# Shaping a nanobody against the small subunit of exodeoxyribonuclease 7

The target is the small subunit of exodeoxyribonuclease 7, an enzyme that degrades single-stranded DNA, from a Chloroflexota bacterium.

Target sequence: MSDTSANSFDGLSFEDAYTELEKLVARLESGELTLEQSVDVFERGRGLTAYCQQLLDAASLRVDQIADDGGLSPHA

Starting nanobody: EVQLVESGGGLVQAGGSLRLSCVASGIDVELNSMAWYRQPPGNERDWVATISPSGATDADSVKGRFTVSRDNAKNTLYLQMNSLEPEDTATYYCWDLLNSIWGQGTLVTVSS

Predicted complex (target, then binder):
């Protein structure tokens, strides 16, 4: 199972996750990886992309809540 | 080429404290996202804590009791474990996200 380590992204902020994704892309572009290493890096990149999307979905939910309130939410 | 070596585990009484160390080579702990995981005997690995350039987060099960930190000069990641409970008994692993590697693990046994 290539994605058994996918949960190791727990606790990352969006900015840190994005930075890690950039590092993975740089490794793929380097030409220094074996085929097996490239597959592993690519699969981790897919997992990290999904994690980033999960964070964006949570942010989108908060924006929808603001729109439903017609602006600023009261702090009641 | 990247290596993580955990140490500091042992037998401790409930309510006690331990500090685990993870010495890294081949990466800079300051610049990478790293984590502690644990594997209780006969169980799956559980997330414990993550530290990244922007900060640290803990699993709910250890919140307020465990603190992850790093010493950039020694290229070492730490896990300070306080108020230990028998449920904290596990092999603790250091994890490097970028290279997808684990250390060998260090066993922590908490007796009541």
């Amino acid at each position: 199972m290539s994605d058994t380590s996918a949960n190791s992204f727990d606790g990352l902020s969006f900015e840190d996750a994005y930075t890690e994704l950039e590092k993975l892309v740089a490794r793929l572009e380097s030409g220094e990886l074996t085929l097996e290493q490239s597959v592993d890096v690519f699969e981790r990149g897919r997992g990290l992309t999904a994690y980033c999307q999960q964070l964006l979905d949570a942010a989108s939910l908060r924006v929808d809540q603001i729109a439903d309130d017609g602006g600023l939410s009261p702090h009641a | 080429e990247v290596q993580l070596v955990e140490s500091g585990g042992g037998l401790v009484q409930a309510g006690g404290s331990l500090r685990l160390s993870c010495v890294a080579s081949g990466i800079d702990v300051e610049l990478n996202s790293m984590a502690w995981y644990r594997q209780p005997p006969g169980n799956e690995r559980d997330w414990v804590a993550t530290i990244s350039p922007s900060g640290a987060t803990d699993a709910d099960s250890v919140k307020g009791r465990f603190t992850v930190s790093r010493d950039n000069a020694k290229n070492t990641l730490y896990l300070q474990m306080n108020s230990l409970e028998p449920e904290d008994t596990a092999t603790y692993y250091c994890w490097d996200l970028l290279n997808s590697i684990w250390g060998q693990g260090t066993l922590v046994t908490v007796s009541s």

The site joins a loop region near the target's N-terminus, including Asn7 through Ser13, to a helical surface. That surface carries acidic Asp16 and Glu20, basic Lys23, Arg27 and Arg44, and hydrophobic Leu24 and Leu48.

All structures and outcomes here are computed, and none has been checked by experiment. Residues are numbered sequentially along each chain, with no antibody scheme. Each step changes the best design so far, called the reference. The first reference is the starting nanobody, which has no reliably predicted position on the target.

## 1. What comes of arginine in place of Leu31, asparagine in place of Thr57 and histidine in place of Trp95?

The set is predicted to be neutral and is not kept. Arg31 in CDR1, the first binding loop, hydrogen-bonds through its backbone to the target's Lys23. Asn57 in CDR2 rests on the target's Gly11, while His95 in CDR3 only grazes its Ser8. These contacts bring no clear gain.

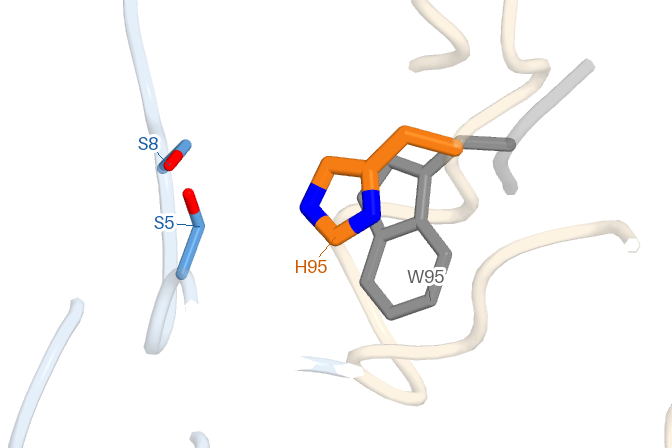
Histidine in place of Trp95 near the target's Ser5 and Ser8, with the old side chain gray, the new one orange and target residues blue. Each close-up shows one of several predicted models, with close polar atoms joined by dashes; the discussion ignores those that don't recur across predictions.

## 2. What about alanine in place of Pro53 and threonine in place of Ser100?

Computed binding stays about level, and the reference stands. Alanine frees the CDR2 backbone from proline's ring and threonine adds a methyl group in CDR3, but the nanobody still finds no dependable placement.

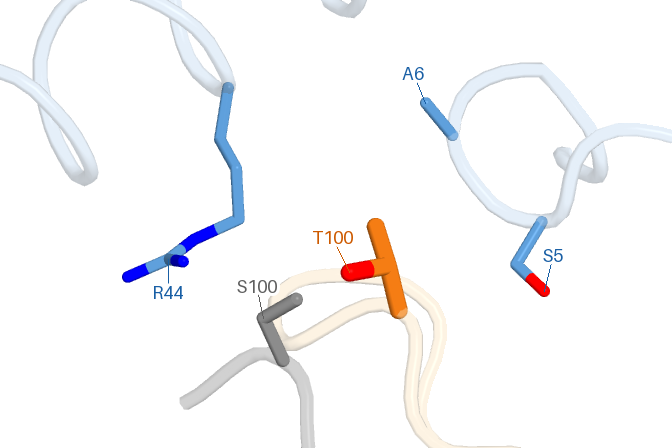
Threonine in place of Ser100, with the target's Ser5, Ala6 and Arg44.

## 3. How do threonine in place of Leu31, serine in place of Gly55, tyrosine in place of Asn99 and asparagine in place of Ser100 fare?

Computed binding goes up, and this becomes the reference. The backbone of Thr31 hydrogen-bonds to the target's Lys23, and Ser55 in CDR2 brushes its Asp16. In CDR3, Tyr99 lies against the target's Arg27 and Asn100 against its Arg44. An aromatic ring suits arginine's flat, charged end, though no change can be credited alone.

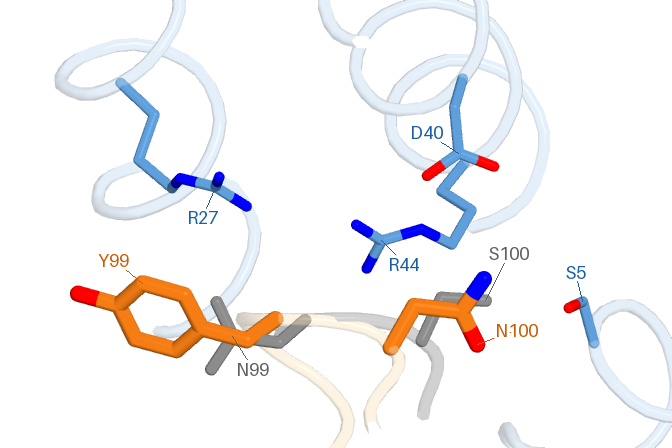
Asparagine in place of Ser100 and tyrosine in place of Asn99, with the target's Arg27, Asp40 and Arg44.

## 4. What happens with glycine in place of Ser52 and valine in place of Pro53?

The pair is predicted to be beneficial and is carried forward. Position 52 gives up its hydrogen bond and packing with the target's Asp16, but the backbones of Val53 and Ser54 now bond to that residue. Unlike proline, valine has a backbone NH to offer a carboxylate. The binder's Tyr37 also gains a hydrogen bond to the target's Asp10, and Thr50 settles against its Leu12, suggesting that CDR2 sits better overall.

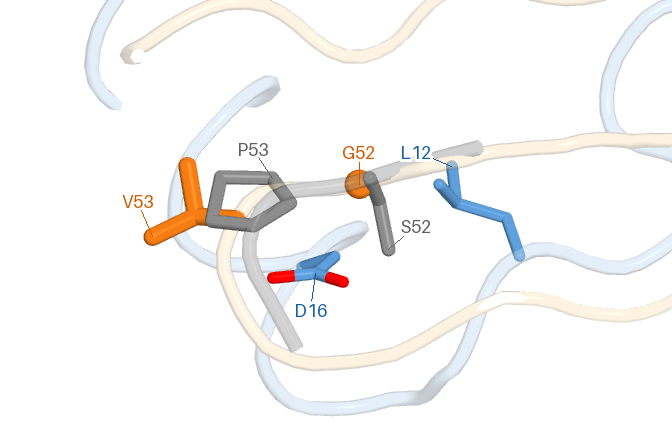
Glycine in place of Ser52 and valine in place of Pro53, beside the target's Leu12 and Asp16.

## 5. What do tyrosine in place of Asn32 and asparagine in place of Ser54 do?

Predicted binding is weaker, so both are dropped. Asn32 hydrogen-bonds to the target's Lys23, whereas tyrosine only skims Lys23 and Glu20. Asn54 preserves serine's bonds to the target's Asp16, but neighboring Ser55 loses its bond to the target's Ser13. Either loss could contribute.

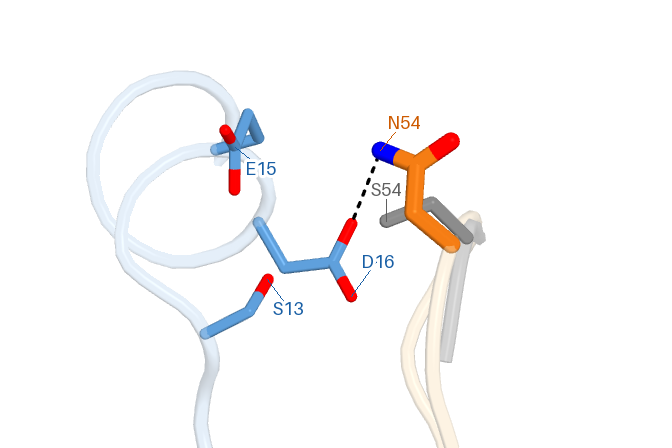
Asparagine in place of Ser54, with the target's Ser13, Glu15 and Asp16.

## 6. What follows from asparagine in place of Thr50 and glycine in place of Thr57?

This design comes out ahead in the prediction and takes over as the reference. Thr50 bonds to the backbone of the target's Asp10; asparagine reaches the backbone of Ser8 as well, and packs against Phe9 and Leu12. Its amide can both donate and accept hydrogen bonds, which suits an exposed loop.

Gly57 surrenders threonine's bond and packing with the target's Gly11, perhaps making room. In the binder's framework, Tyr37 shifts from the target's Asp10 to Asn7, and Trp47 from Gly11 to Ser8. The binder's Ser33 gains contact with the target's Leu12, while Ser55 loses its bond to Ser13.

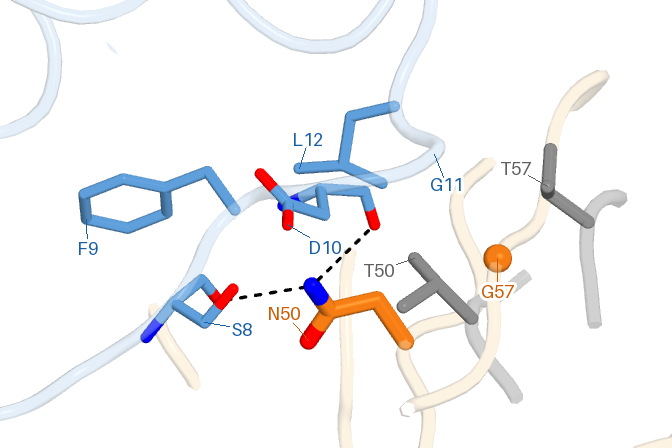
Asparagine in place of Thr50 and glycine in place of Thr57, along the target's Ser8 to Leu12.

## 7. What is the effect of glutamine in place of Asn32, phenylalanine in place of Leu97 and tyrosine in place of Leu98?

Computed binding goes down sharply, and the reference stays. Gln32 still bonds to the target's Lys23. Phe97 keeps leucine's contacts with the target's Phe9, Glu20 and Leu48 and adds Leu24, which Tyr98 no longer reaches. Farther off, the binder's Ser33, Tyr37 and Asn50 lose contacts with the target's loop. The bulkier CDR3 rings may push the nanobody out of register.

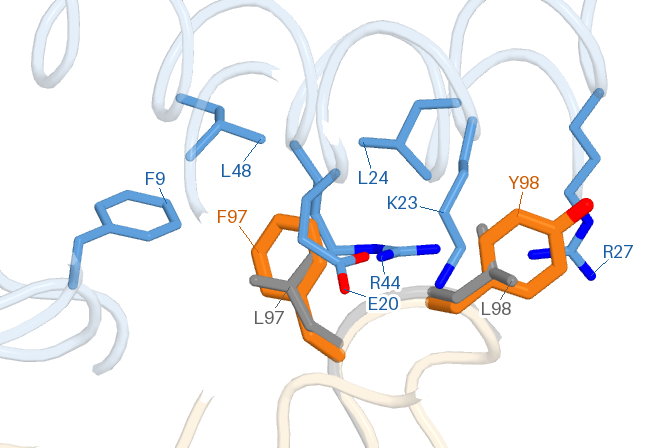
Phenylalanine in place of Leu97 and tyrosine in place of Leu98, among the target's Phe9, Lys23, Leu24, Arg27 and Arg44.

## 8. How about arginine in place of Glu30, threonine in place of Ser33 and serine in place of Gly57?

The set is computed to be strongly unfavorable and is discarded. Position 30 has no lasting target contact either way. Thr33 retains the bonds to the target's Glu20 but loses Leu12, and Ser57 adds a bond to the backbone of its Gly11. Meanwhile the binder's Asn32, Tyr37 and Trp47 lose their hold on Lys23, Asn7 and Ser8, respectively. A local gain can come with wider losses.

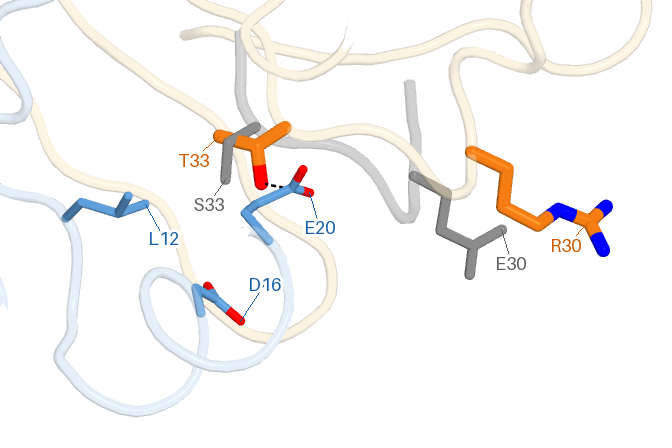
Threonine in place of Ser33 and arginine in place of Glu30, with the target's Leu12, Asp16 and Glu20.

## 9. What does valine in place of Asp58 do?

Predicted binding is stronger, and valine is kept. Neither side chain at this CDR2 position touches the target consistently, so contacts do not explain the gain. Removing a negative charge may help when the target's nearby loop is acidic.

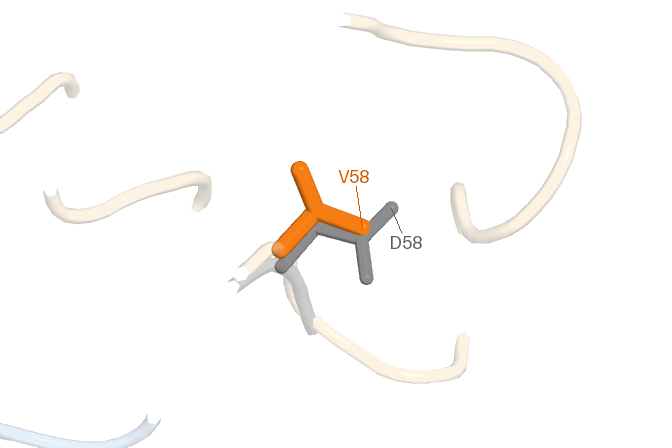
Valine in place of Asp58, with no target residue close enough to be drawn.

## 10. What comes of methionine in place of Ile51 and aspartate in place of Gly57?

The design falls far behind in the prediction and is set aside. Met51 loses isoleucine's faint touch on the target's Leu12, and the binder's Trp95 comes away from the target's Arg44. Asp57 packs against the target's Gly11, but brings a negative charge near its Asp10, a plausible source of repulsion.

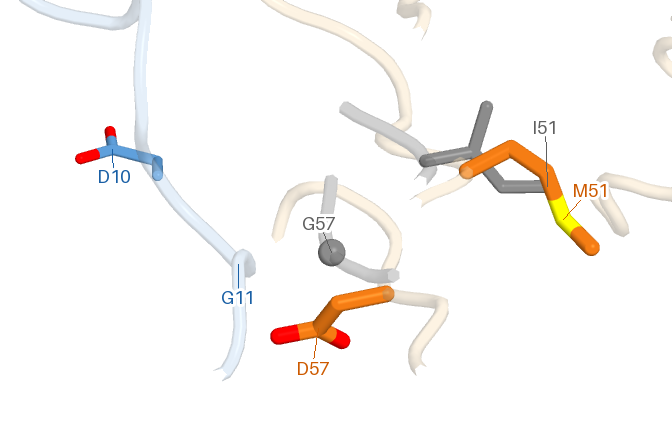
Aspartate in place of Gly57 and methionine in place of Ile51, with the target's Asp10 and Gly11.

## 11. How do serine in place of Gly52, phenylalanine in place of Ser54 and tyrosine in place of Leu98 fare?

Together they are predicted to be strongly deleterious, and none is kept. Ser52 regains a hydrogen bond to the target's Asp16, but Phe54 loses its side-chain bond there and lays a nonpolar ring against acidic Glu15 and Asp16. Tyr98 again misses the target's Leu24. The binder's Asn32, Ser33 and Tyr37 lose contacts too.

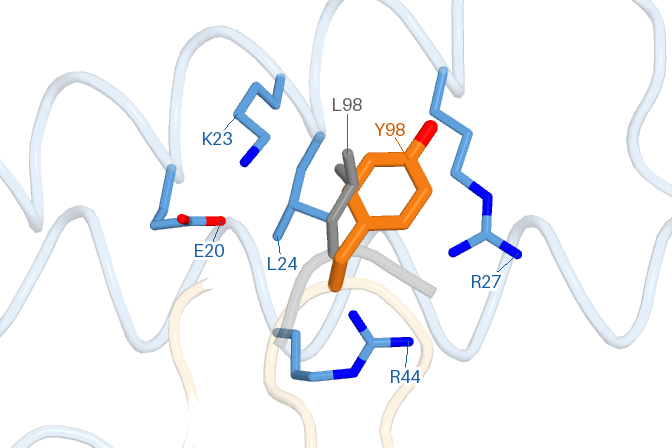
Tyrosine in place of Leu98, with the target's Lys23, Leu24, Arg27 and Arg44.

## 12. What about phenylalanine in place of Met34, serine in place of Gly52 and alanine in place of Asn100?

This combination is computed to be favorable and becomes the reference. Ser52 packs against the target's Leu12 and Asp16, which glycine only grazes, so serine here need not be what spoils step 11. Ala100 drops asparagine's hydrogen bond to the target's Asp40 but stays against Arg44. Position 34 in CDR1 makes no steady target contact before or after.

The binder's Leu97 trades the target's Leu48 for Leu24, Ser33 leaves Leu12, and Val53 loses its backbone bond to Asp16. Which change drives the gain is unclear.

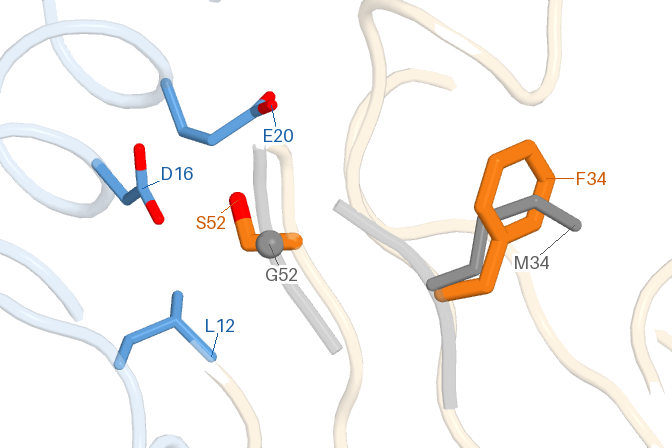
Serine in place of Gly52 and phenylalanine in place of Met34, with the target's Leu12, Asp16 and Glu20.

## 13. What happens with glycine in place of Ser33 and isoleucine in place of Leu98?

Computed binding goes down, leaving the reference as it is. Gly33 keeps the backbone bond to the target's Glu20, but loses serine's hydroxyl bond and packing. Ile98 holds its backbone bonds while its side chain moves from the target's Arg27 to Leu24. The binder's Ser52 also slips off the target's Leu12.

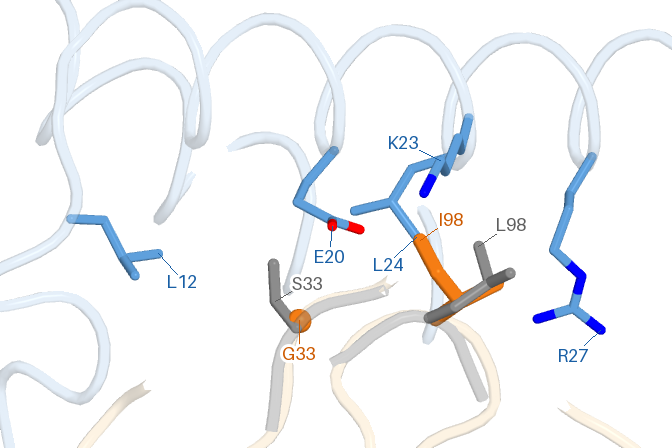
Isoleucine in place of Leu98 and glycine in place of Ser33, with the target's Glu20, Lys23, Leu24 and Arg27.

## 14. What follows from threonine in place of Val53, aspartate in place of Gly57, glutamate in place of Leu98 and glycine in place of Ala100?

Predicted binding is much weaker, and the set is dropped. Thr53, like valine, hardly meets the target's Asp16, and Asp57 only brushes its Gly11. Glu98 might seem suited to the target's basic patch, yet it forms no salt bridge and stops packing against Arg27. Gly100 nearly loses the target's Arg44. The binder's Asn50, Ser52 and Ser55 all leave the target's Leu12, probably exposing that hydrophobic side chain.

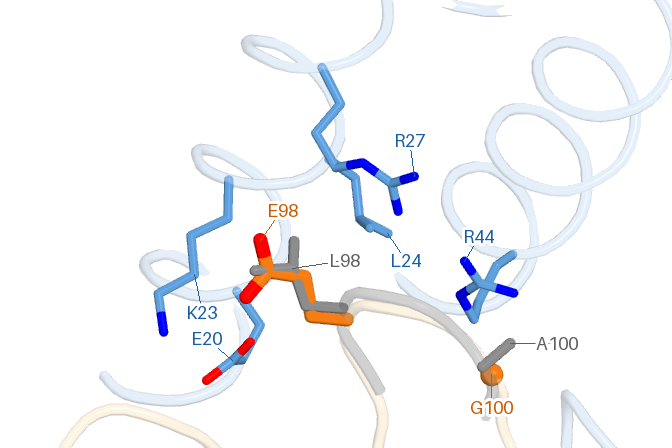
Glutamate in place of Leu98 and glycine in place of Ala100, with the target's Lys23, Arg27 and Arg44.

## 15. What do glutamine in place of Asn32, alanine in place of Leu97 and serine in place of Tyr99 do?

Computed binding drops steeply, so the reference holds. The nanobody can no longer be placed reliably. In the reference, Asn32 bonds to the target's Lys23, Leu97 nestles among its Phe9, Glu20 and Leu24, and Tyr99 covers its Arg27. Shrinking both CDR3 side chains likely removes too much packing.

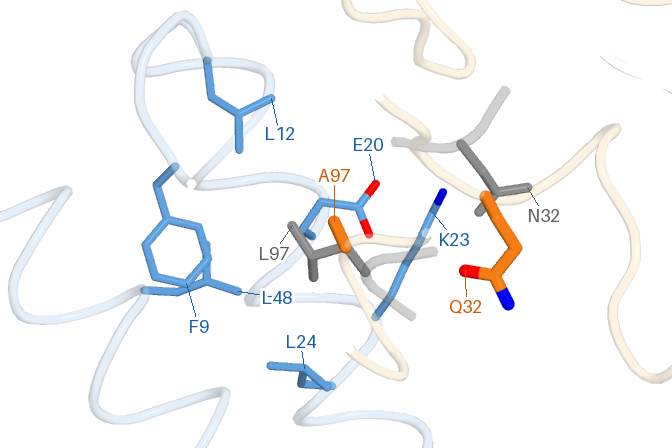
Alanine in place of Leu97 and glutamine in place of Asn32, with the target's Phe9, Glu20, Lys23 and Leu24.

## 16. How about glutamate in place of Thr31, tyrosine in place of Asn32, leucine in place of Ser55 and leucine in place of Ala56?

These changes are predicted to be highly deleterious and are not kept. No dependable arrangement emerges. In the reference, Thr31 and Asn32 bond to the target's Lys23, Ser55 to its Ser13 and Asp16, and Ala56 pairs backbone to backbone with its Gly11. Leucine cannot replace serine's hydroxyl, and the added bulk may crowd this close approach.

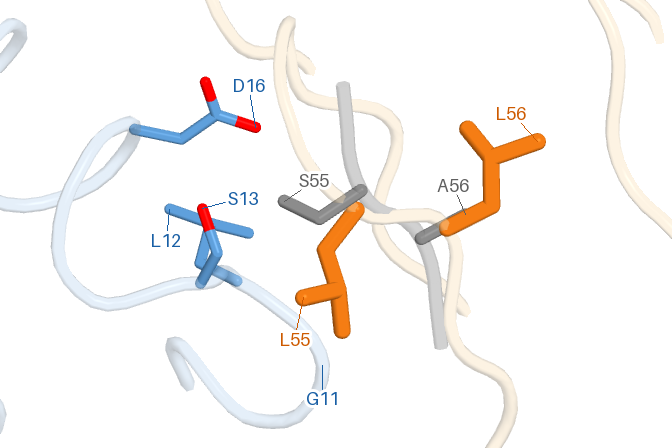
Leucine in place of both Ser55 and Ala56, laid onto the earlier design's pose beside the target's Gly11, Leu12, Ser13 and Asp16.

## 17. What is the effect of threonine in place of Ser55 and asparagine in place of Tyr99?

The pair comes out far behind in the prediction and is discarded. The nanobody's position again becomes uncertain. Threonine keeps a hydroxyl, but its methyl group may not fit where serine meets the target's Leu12, Ser13 and Asp16. Asparagine removes the ring that rests on the target's Arg27. Either could be responsible.

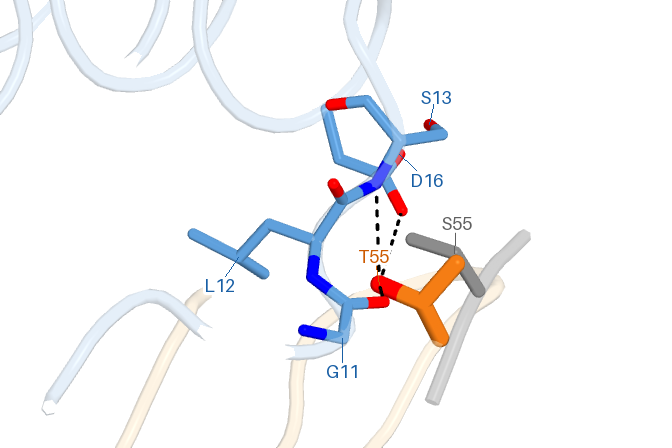
Threonine in place of Ser55, with the target's Gly11, Leu12, Ser13 and Asp16.

## 18. What comes of aspartate in place of Ser33, isoleucine in place of Val53 and valine in place of Ser54?

Predicted binding is far weaker, and the reference remains. With no reliable placement, the explanation rests on the old contacts. Ser33 bonds to the target's Glu20, which would likely repel aspartate. Ser54 offers the target's Asp16 a hydroxyl that valine lacks. Val53 only skims Asp16, so isoleucine's part is hard to judge.

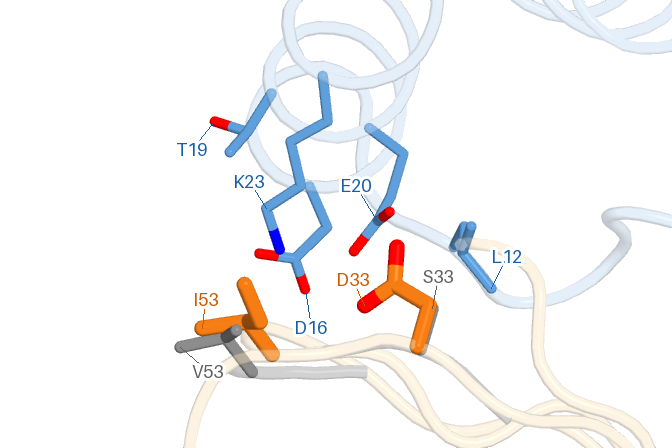
Aspartate in place of Ser33 and isoleucine in place of Val53, laid onto the earlier design's pose near the target's Asp16, Glu20 and Lys23.

## Which design is best overall?

The design from step 12, which builds on steps 3, 4, 6 and 9, has far stronger predicted binding than the start and a confidently modelled interface. It carries Thr31, Phe34, Asn50, Val53, Ser55, Gly57, Val58, Tyr99 and Ala100, with position 52 back at serine.

Final nanobody: EVQLVESGGGLVQAGGSLRLSCVASGIDVETNSFAWYRQPPGNERDWVANISVSSAGVADSVKGRFTVSRDNAKNTLYLQMNSLEPEDTATYYCWDLLYAIWGQGTLVTVSS

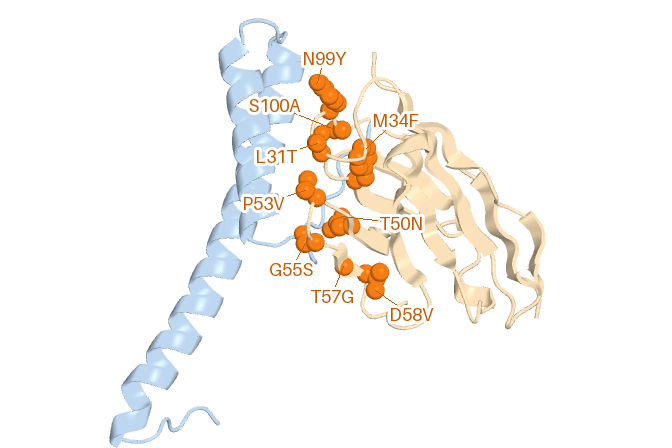
The final complex, with the target pale blue, the binder pale orange and side chains that differ from the start as orange spheres.

## What does this target want from a binder?

The predictions favor small polar side chains facing the target's acids: Ser33 at Glu20, and Ser54 and Ser55 at Asp16. The binder's Asn32 and the backbone of Thr31 hold the target's Lys23. Along the target's loop, the favored design uses Asn50, Tyr37 and the backbone of Ala56 for hydrogen bonds, Trp47 and Ser52 for packing, and glycine at 57.

In CDR3, the predictions favor leucines at 97 and 98, which pack against the target while their backbones bond to its arginines. Tyr99 covers the target's Arg27, and Trp95 and Ala100 meet its Arg44. Valine is preferred to aspartate at 58, despite lacking steady contact.

The predictions argue against acids at binder positions 33, 57 and 98, larger side chains at 32, 54 and 55, aromatic rings at 97 and 98, and small replacements at 97 and 99. These warnings all come from combined changes, so each is an inference about the individual position.